# Nanobody design against a Saprospirales effector-associated domain-containing protein

The target is an effector-associated domain-containing protein from Saprospirales.

Target sequence: MHLFSAIRDLIERNQIDAALQSMRTLLDNSPLLQEAIHQSARWKDIQSQIRRGAVGHEDANVTKNQIRDGLLGLQEIEEQEQQPAIPGGNREDGCDVSDCGEDL

Starting nanobody, numbered sequentially along the chain: QVQLQESGGGLVQAGGSLRLSCAASERHFSRLSFGWFRQAPGREREFLAQISYNGGTTYYAESVKDRTTISRDNAKNTVYLEMNNLNADDTGIYFCAAVFGNGGGRPSDYRYWGQGTQVTVSS

Structure prediction before any mutation:
Amino acid sequence: MHLFSAIRDLIERNQIDAALQSMRTLLDNSPLLQEAIHQSARWKDIQSQIRRGAVGHEDANVTKNQIRDGLLGLQEIEEQEQQPAIPGGNREDGCDVSDCGEDL
Amino acid sequence: QVQLQESGGGLVQAGGSLRLSCAASERHFSRLSFGWFRQAPGREREFLAQISYNGGTTYYAESVKDRTTISRDNAKNTVYLEMNNLNADDTGIYFCAAVFGNGGGRPSDYRYWGQGTQVTVSS
């Protein structure tokens, strides 16, 4: 939980390089590691395009936001997978993240 | 691994409509965003539309936004593409693509790809 909140804070402050590094540490033993590696590759690619002048600032910011959203999604999945098993299983009005009125 | 299967391609008359489906094998389907791309012969893949994982927010390429709709049905693990008023330039292989979180308009944004379905528009 502490590492999850630290990564969430980095993402909210738009410190994506640090967030990516911390996320890969969090997911080191997770099947989601490959997803985080994919987001790191996207980040490196957009940074390269910026350095070459191949993309404008607004388009680059869109891609950065998409990577940010991807990291938040992976963190949410991993956080759910690490929760202890709860007898009785399902939360009532339980939902996947997309259906809740409140974010889980 | 996420597996994607497109369907609904084939021969379409000019002025007609394209309706494609993309079935996804993934228990975290609601955490995936999806893009539709197409590839005409001798051309690079072209972004058409994207739908987000959260709230189903959509984004369209300017060239097709007036005649294109992307949608998703989380209960059926399926994403759809509808495109109207087709012309010969719409001929190509149409691909469904997916990534956890949101993708954008670049093929490199997406980790998972279907095999593609051929659409041919006759004039």

All structures and binding outcomes described here are computed, not measured.

## CDR3 and the neighboring loops

The first mutant carries F100L and is compared with the starting nanobody, which is the initial template, or best design so far. In CDR3, Phe100 rests against target Glu35, Leu74 and Ile77, while its backbone hydrogen-bonds to target Gln39. Computed binding is essentially unchanged, and the template stays. Leucine keeps these contacts, suggesting that the patch needs a hydrophobic group but not necessarily a ring. Elsewhere, binder Arg106 trades a hydrogen bond with target Gln49 for a salt bridge with target Asp45, and binder Arg111 loses its salt bridge to target Glu35.

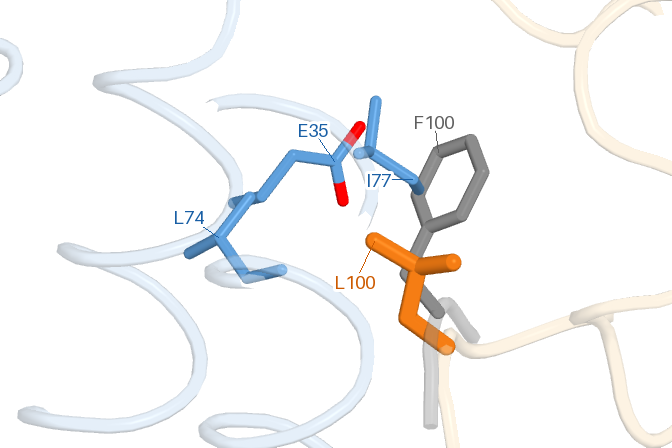
F100L beside target Glu35, Leu74 and Ile77, with the old side chain in gray, the new one in orange and target residues in blue. Only one of the repeated predictions is pictured each time, with dashes for its possible hydrogen bonds; the text goes by what most predictions agree on, which may be fewer bonds.

Y53T shortens a CDR2 residue that only grazes target Asp69. The mutation is predicted to be neutral and is not kept. Threonine makes no lasting contact with the target, so the tyrosine probably contributes little here.

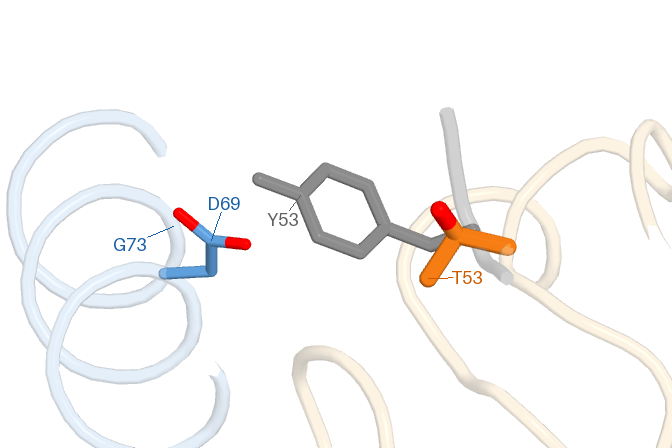
Y53T with target Asp69 and Gly73.

F100Y and R111K come together, adding a hydroxyl to the ring beside target Leu74 and Ile77 and replacing an arginine that lies against target His38 and forms a salt bridge with target Glu35. Predicted affinity is lower, and both are dropped. The mutant has no reliably modelled binding position. A hydroxyl may suit the hydrophobic patch poorly, or lysine may fit differently from arginine, but the two effects cannot be separated.

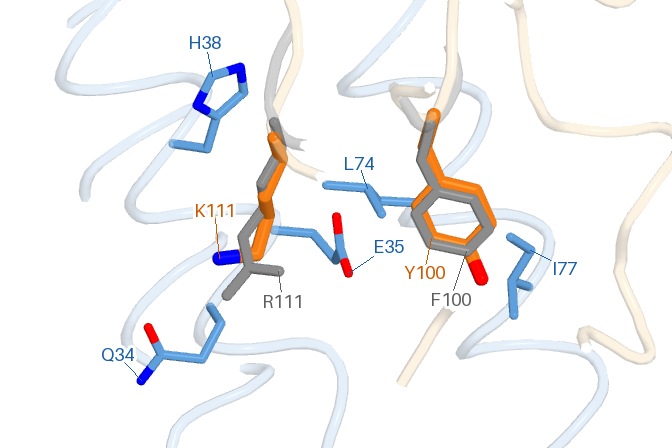
F100Y and R111K with target Gln34, Glu35, His38, Leu74 and Ile77.

In CDR1, R27K is paired with S30K. Arg27 forms a salt bridge with target Glu81, and Ser30 has no consistent partner. This mutant scores level with the template, which is retained. Lys27 preserves the salt bridge and Lys30 finds no steady contact, so either positive side chain appears adequate at position 27.

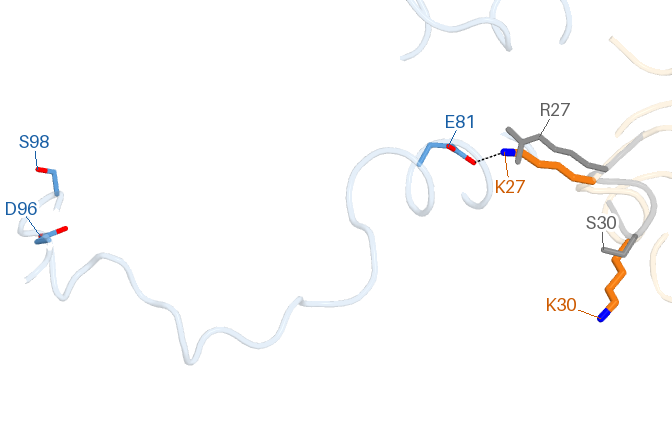
R27K and S30K with target Glu81, Asp96 and Ser98.

R111A removes the CDR3 side chain that reaches target Glu35 and His38. Computed binding goes down, so Arg111 stays. The mutant cannot be placed on the target with confidence. A likely reason is that alanine offers the glutamate neither a charge nor a side-chain hydrogen bond.

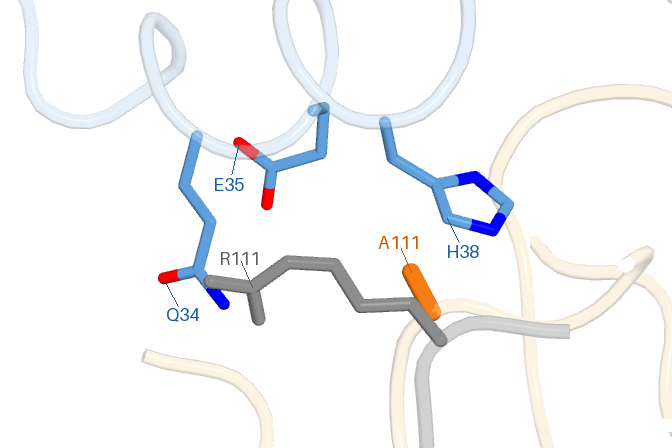
R111A with target Gln34, Glu35 and His38.

## The CDR3 turn and the flanking target helices

N102H alters a residue that leans on target Gln66 and hydrogen-bonds through its backbone to target Arg42. The mutation is predicted to weaken binding and is set aside. The modelled complex is too uncertain to assign new contacts, though a bulkier, rigid ring may be hard to fit where the loop runs so close to the target.

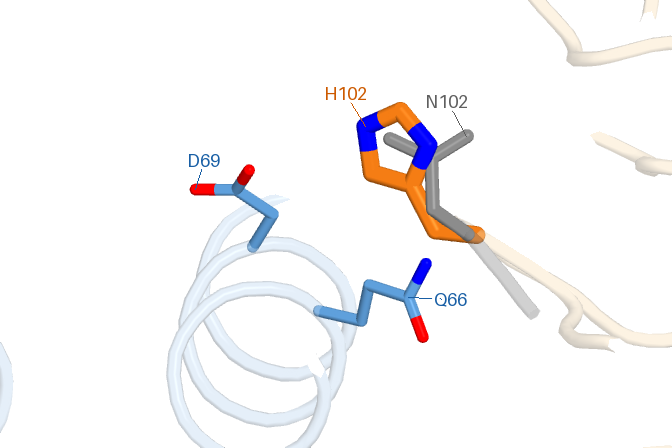
N102H with target Gln66 and Asp69.

G101Y puts a large side chain on a glycine that lightly touches target Asp69 and Gly70. Predicted affinity is far lower, and the template is unchanged. No dependable binding position emerges. Glycine takes up minimal space and allows backbone angles that other residues disfavor, and either property could matter here.

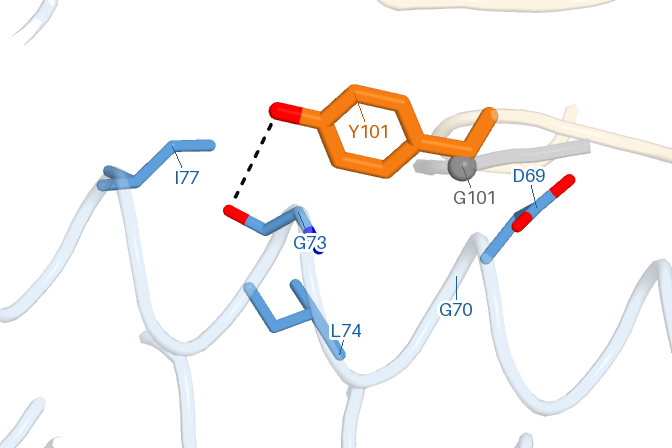
G101Y with target Asp69, Gly70, Gly73, Leu74 and Ile77.

F100E replaces the ring lying on target Glu35, Leu74 and Ile77 with an acid. It scores far below the template and is discarded. The mutant's placement is uncertain, but burying a negative charge against hydrophobic residues, next to another glutamate, would be expected to cost much more than the earlier exchange for leucine.

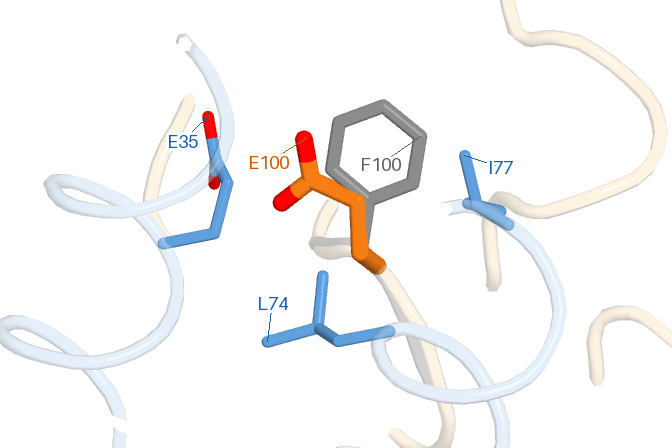
F100E, overlaid on the template's pose, with target Glu35, Leu74 and Ile77.

Y112I changes a CDR3 tyrosine that both packs against and hydrogen-bonds to target Glu35. Computed binding goes up, and this mutant becomes the template. Isoleucine only brushes the glutamate, and binder Arg106 loses its hydrogen bond to target Gln49. These contacts do not explain the gain, although the tyrosine's hydrogen bond is evidently dispensable in the model.

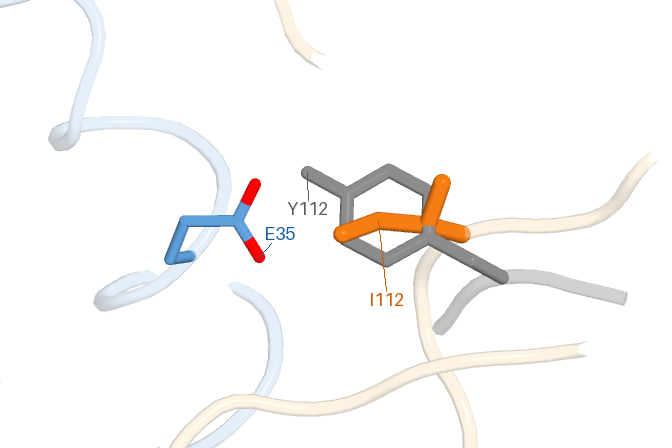
Y112I with target Glu35.

N102G and R111S shrink two CDR3 residues at once. Asn102 contacts target Gln66 and, through its backbone, target Arg42, while Arg111 pairs with target Glu35 and rests on target His38. Together they are predicted to strengthen binding, and both enter the template. Gly102 keeps the bond to Arg42 and adds a backbone-to-backbone hydrogen bond with Gln66, perhaps because the loop can now settle closer. Ser111 still touches His38 and hydrogen-bonds to Glu35, which alanine's side chain could not do. Neither mutation can be credited alone.

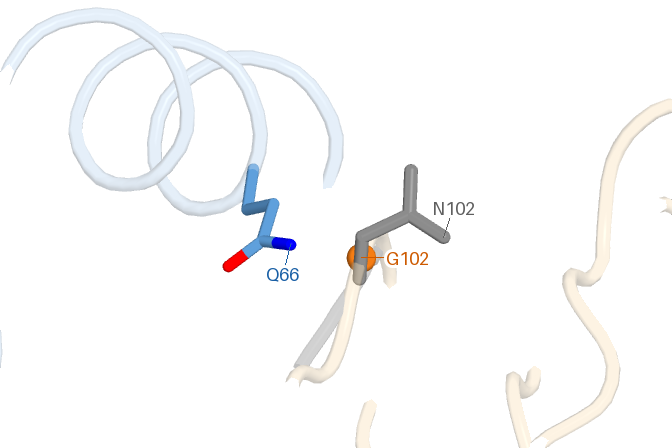
N102G with target Gln66, the previous binder overlaid on the new pose.

The next mutant combines F100Y with G102P. In this template, Phe100 covers target Leu32, Glu35, Leu74 and Ile77 and bonds through its backbone to target Gln39, while the Gly102 backbone bonds to target Arg42 and Gln66. The pair is predicted to be strongly deleterious and is not adopted. Tyr100 keeps the packing but loses the Gln39 bond. Pro102 retains the Arg42 bond and presses on target Gln66 and Asp69, but the backbone bond to Gln66 disappears, as does the contact that binder Tyr53 now makes with Asp69. Proline is rigid and has no backbone NH, so it may disrupt the turn, though the tyrosine could share the responsibility.

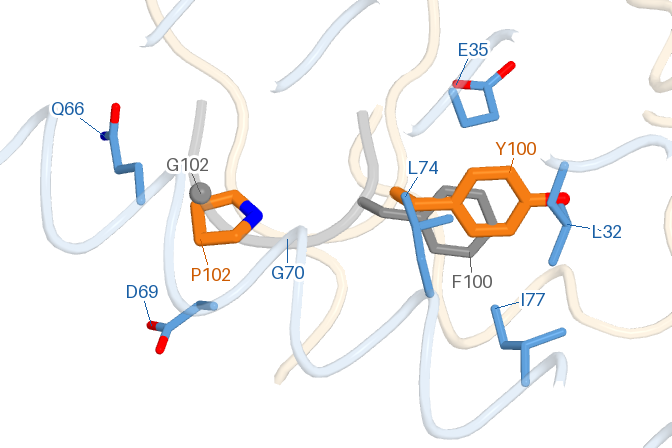
F100Y and G102P with target Leu32, Glu35, Gln66, Asp69, Gly70, Leu74 and Ile77.

Y110Q replaces a CDR3 ring that makes only glancing contact with target His38. Computed binding goes down sharply, and Tyr110 is retained. The mutant has no trustworthy modelled position. So faint a contact hardly accounts for the loss, and the ring may instead support the shape of CDR3.

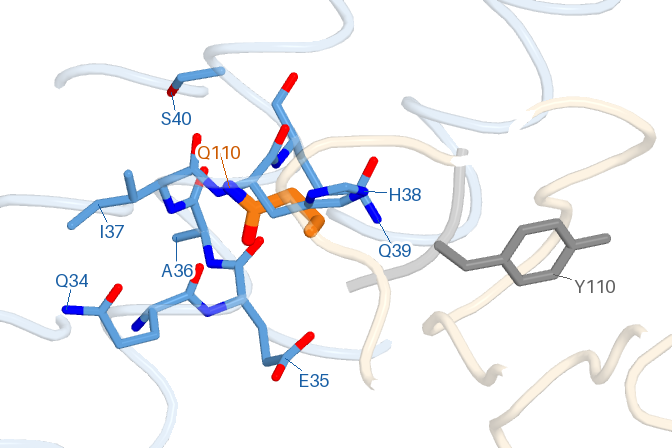
Y110Q, overlaid on the template's pose, with the target stretch from Gln34 to Ser40.

G103T and Y110F add a branched side chain to a glycine whose backbone bonds to target Gln66, and remove the hydroxyl from the ring near target His38. The mutant scores below the template, so neither is carried forward. Both contacts persist and leave the drop unexplained. Threonine may strain the turn, but a role for the missing hydroxyl cannot be excluded.

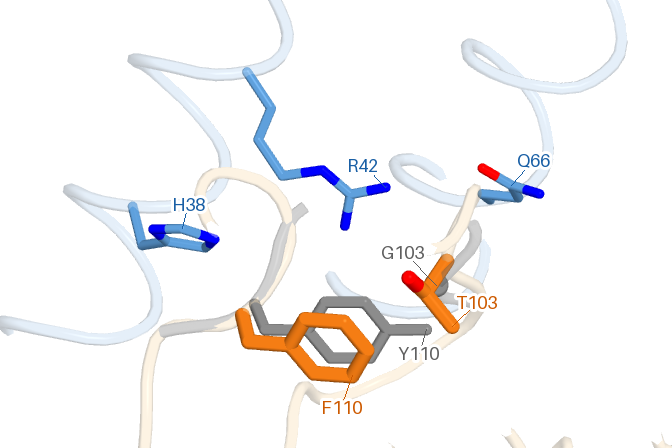
G103T and Y110F with target His38, Arg42 and Gln66.

## The CDR1 and CDR2 edges and the adjoining CDR3 loop

E26D in CDR1 accompanies Y53F in CDR2. Glu26 has no stable target contact, whereas Tyr53 lies against target Asp69 and hydrogen-bonds to it. Predicted affinity is about the same, and the template stands. Asp26 remains unengaged, Phe53 keeps the packing without the hydrogen bond, and binder Gly103 loses its backbone bond to target Gln66. As with Y53T, position 53 appears tolerant.

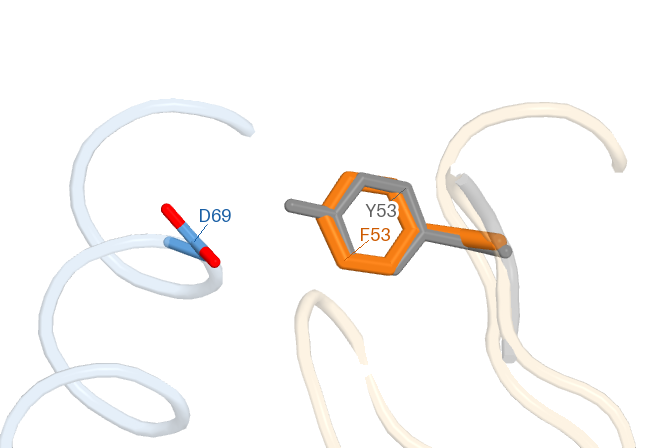
Y53F with target Asp69.

G103D introduces an acid at the CDR3 glycine that bonds through its backbone to target Gln66. It is predicted to weaken binding and is left out. The backbone bond survives, so the contacts give no clear cause. Since the mutant containing Thr103 also fell, the turn may prefer glycine's flexibility.

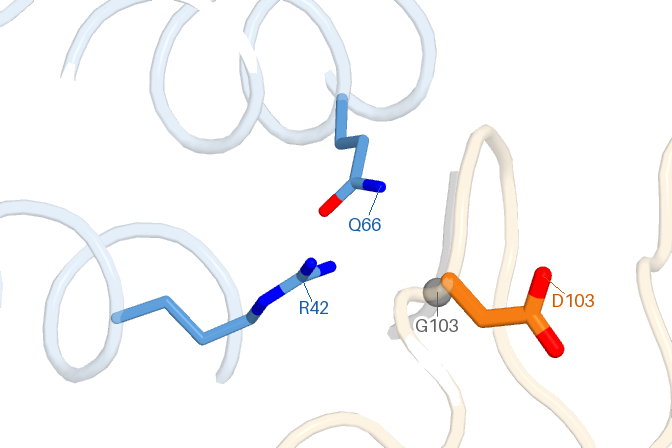
G103D with target Arg42 and Gln66.

R31Y replaces a CDR1 arginine that lies along target Gly73, Glu76 and Ile77 and forms a salt bridge with that glutamate. The mutation is predicted to be beneficial and joins the template. Tyrosine covers the same residues without the salt bridge. A flat ring probably suits the helix surface exposed at the glycine and the adjacent isoleucine, while an exposed salt bridge often contributes little.

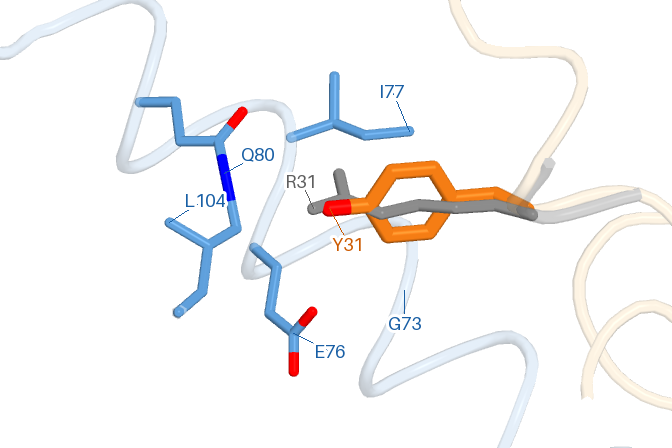
R31Y with target Gly73, Glu76, Ile77, Gln80 and Leu104, the previous binder overlaid on the new pose.

Y31Q and V99Y exchange the ring on target Gly73, Glu76 and Ile77 for an amide and enlarge a CDR3 valine that skims target His38, Gln39 and Arg42. Predicted affinity is much lower, and both are rejected. No convincing complex is modelled. Lost packing at position 31, crowding at position 99, or both could be responsible.

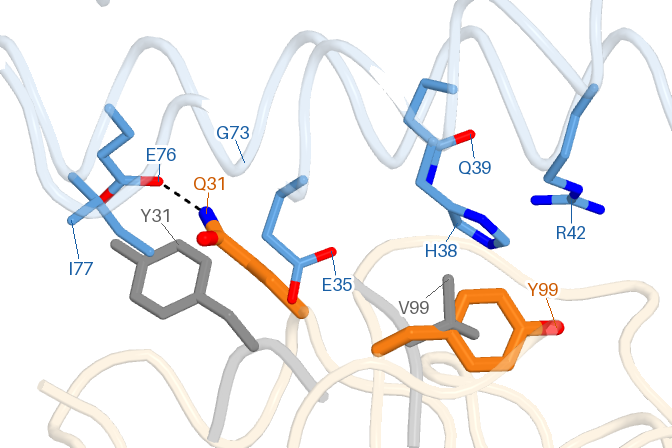
Y31Q and V99Y with target Glu35, His38, Gln39, Arg42, Gly73, Glu76 and Ile77.

G104T and R106Y alter CDR3 residues with only light contacts, Gly104 to target Gln66 and Arg106 to target Gln49 and Thr63. Computed binding goes down, leaving the template as it is. Thr104 brushes target Val62, Thr63 and Gln66, while Tyr106 has no steady partner. Binder Phe100 gains contact with target Gly70, but binder Gly102 loses its backbone bond to Gln66. The loop may have shifted unfavorably, through either mutation.

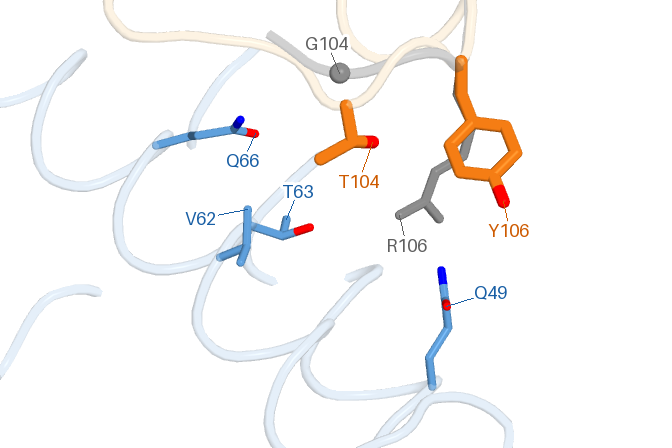
G104T and R106Y with target Gln49, Val62, Thr63 and Gln66.

G101P constrains the glycine that passes close to target Gln66, Asp69 and Gly70. The mutant scores far below the template and is not kept. Its position on the target is unresolved. With tyrosine and proline both faring badly, this site probably needs glycine's small size or backbone freedom.

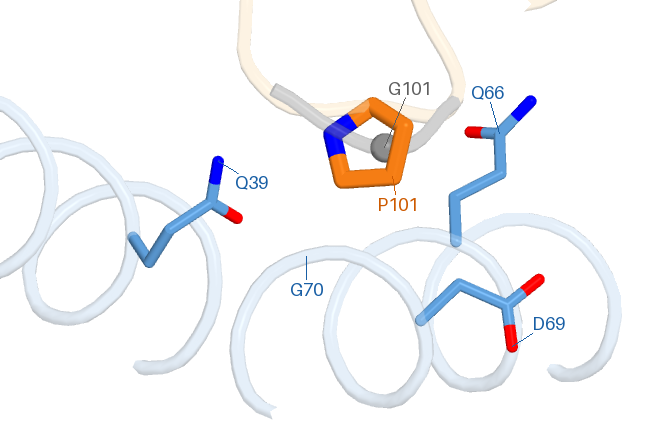
G101P with target Gln39, Gln66, Asp69 and Gly70.

## The resulting interface

The best design carries R31Y, N102G, R111S and Y112I. Its predicted affinity is far higher than that of the starting nanobody, and its interface is modelled with confidence.

Its sequence is: QVQLQESGGGLVQAGGSLRLSCAASERHFSYLSFGWFRQAPGREREFLAQISYNGGTTYYAESVKDRTTISRDNAKNTVYLEMNNLNADDTGIYFCAAVFGGGGGRPSDYSIWGQGTQVTVSS

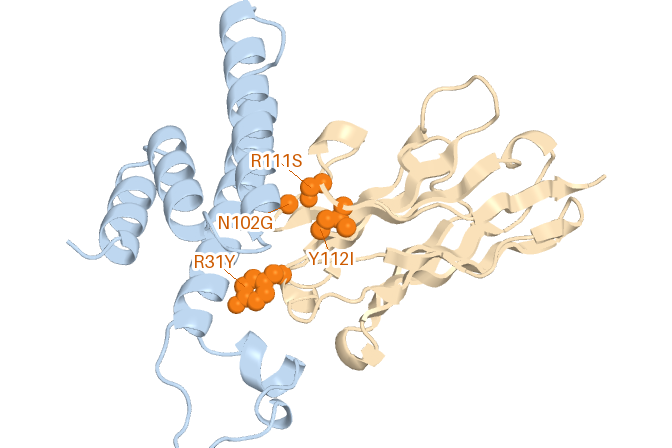
The whole final complex, with the target in pale blue, the binder in pale orange and side chains that differ from the start as orange spheres.

The predictions favor hydrophobic packing on the target's helices. Binder position 100 suits phenylalanine or leucine on the patch formed by target Leu32, Glu35, Leu74 and Ile77, with its backbone bonded to target Gln39. Tyrosine at binder position 31 extends this coverage over target Gly73, Glu76 and Ile77, and binder His28 also rests on that isoleucine. Glutamate at position 100 is strongly disfavored, and both mutants with tyrosine there score lower, though each has another mutation.

Beside target Arg42 and Gln66, the predictions favor glycines at binder positions 101 to 104, with positions 102 and 103 making backbone hydrogen bonds. Bulky residues and proline are best avoided in this turn. The evidence is strongest at position 101 and weakest at position 104, which changes only alongside another mutation.

Near target Glu35 and His38, the favored arrangement is a hydrogen-bond donor at binder position 111, isoleucine at 112 and a retained Tyr110. Binder Asp109, never varied, forms a salt bridge with target Arg42 and a backbone bond to target His38. At the edges, either arginine or lysine at binder position 27 pairs with target Glu81, and binder positions 26, 30 and 53 tolerate the changes tried. Overall, the predictions favor close packing and a flexible, glycine-rich CDR3 turn over preserving every salt bridge.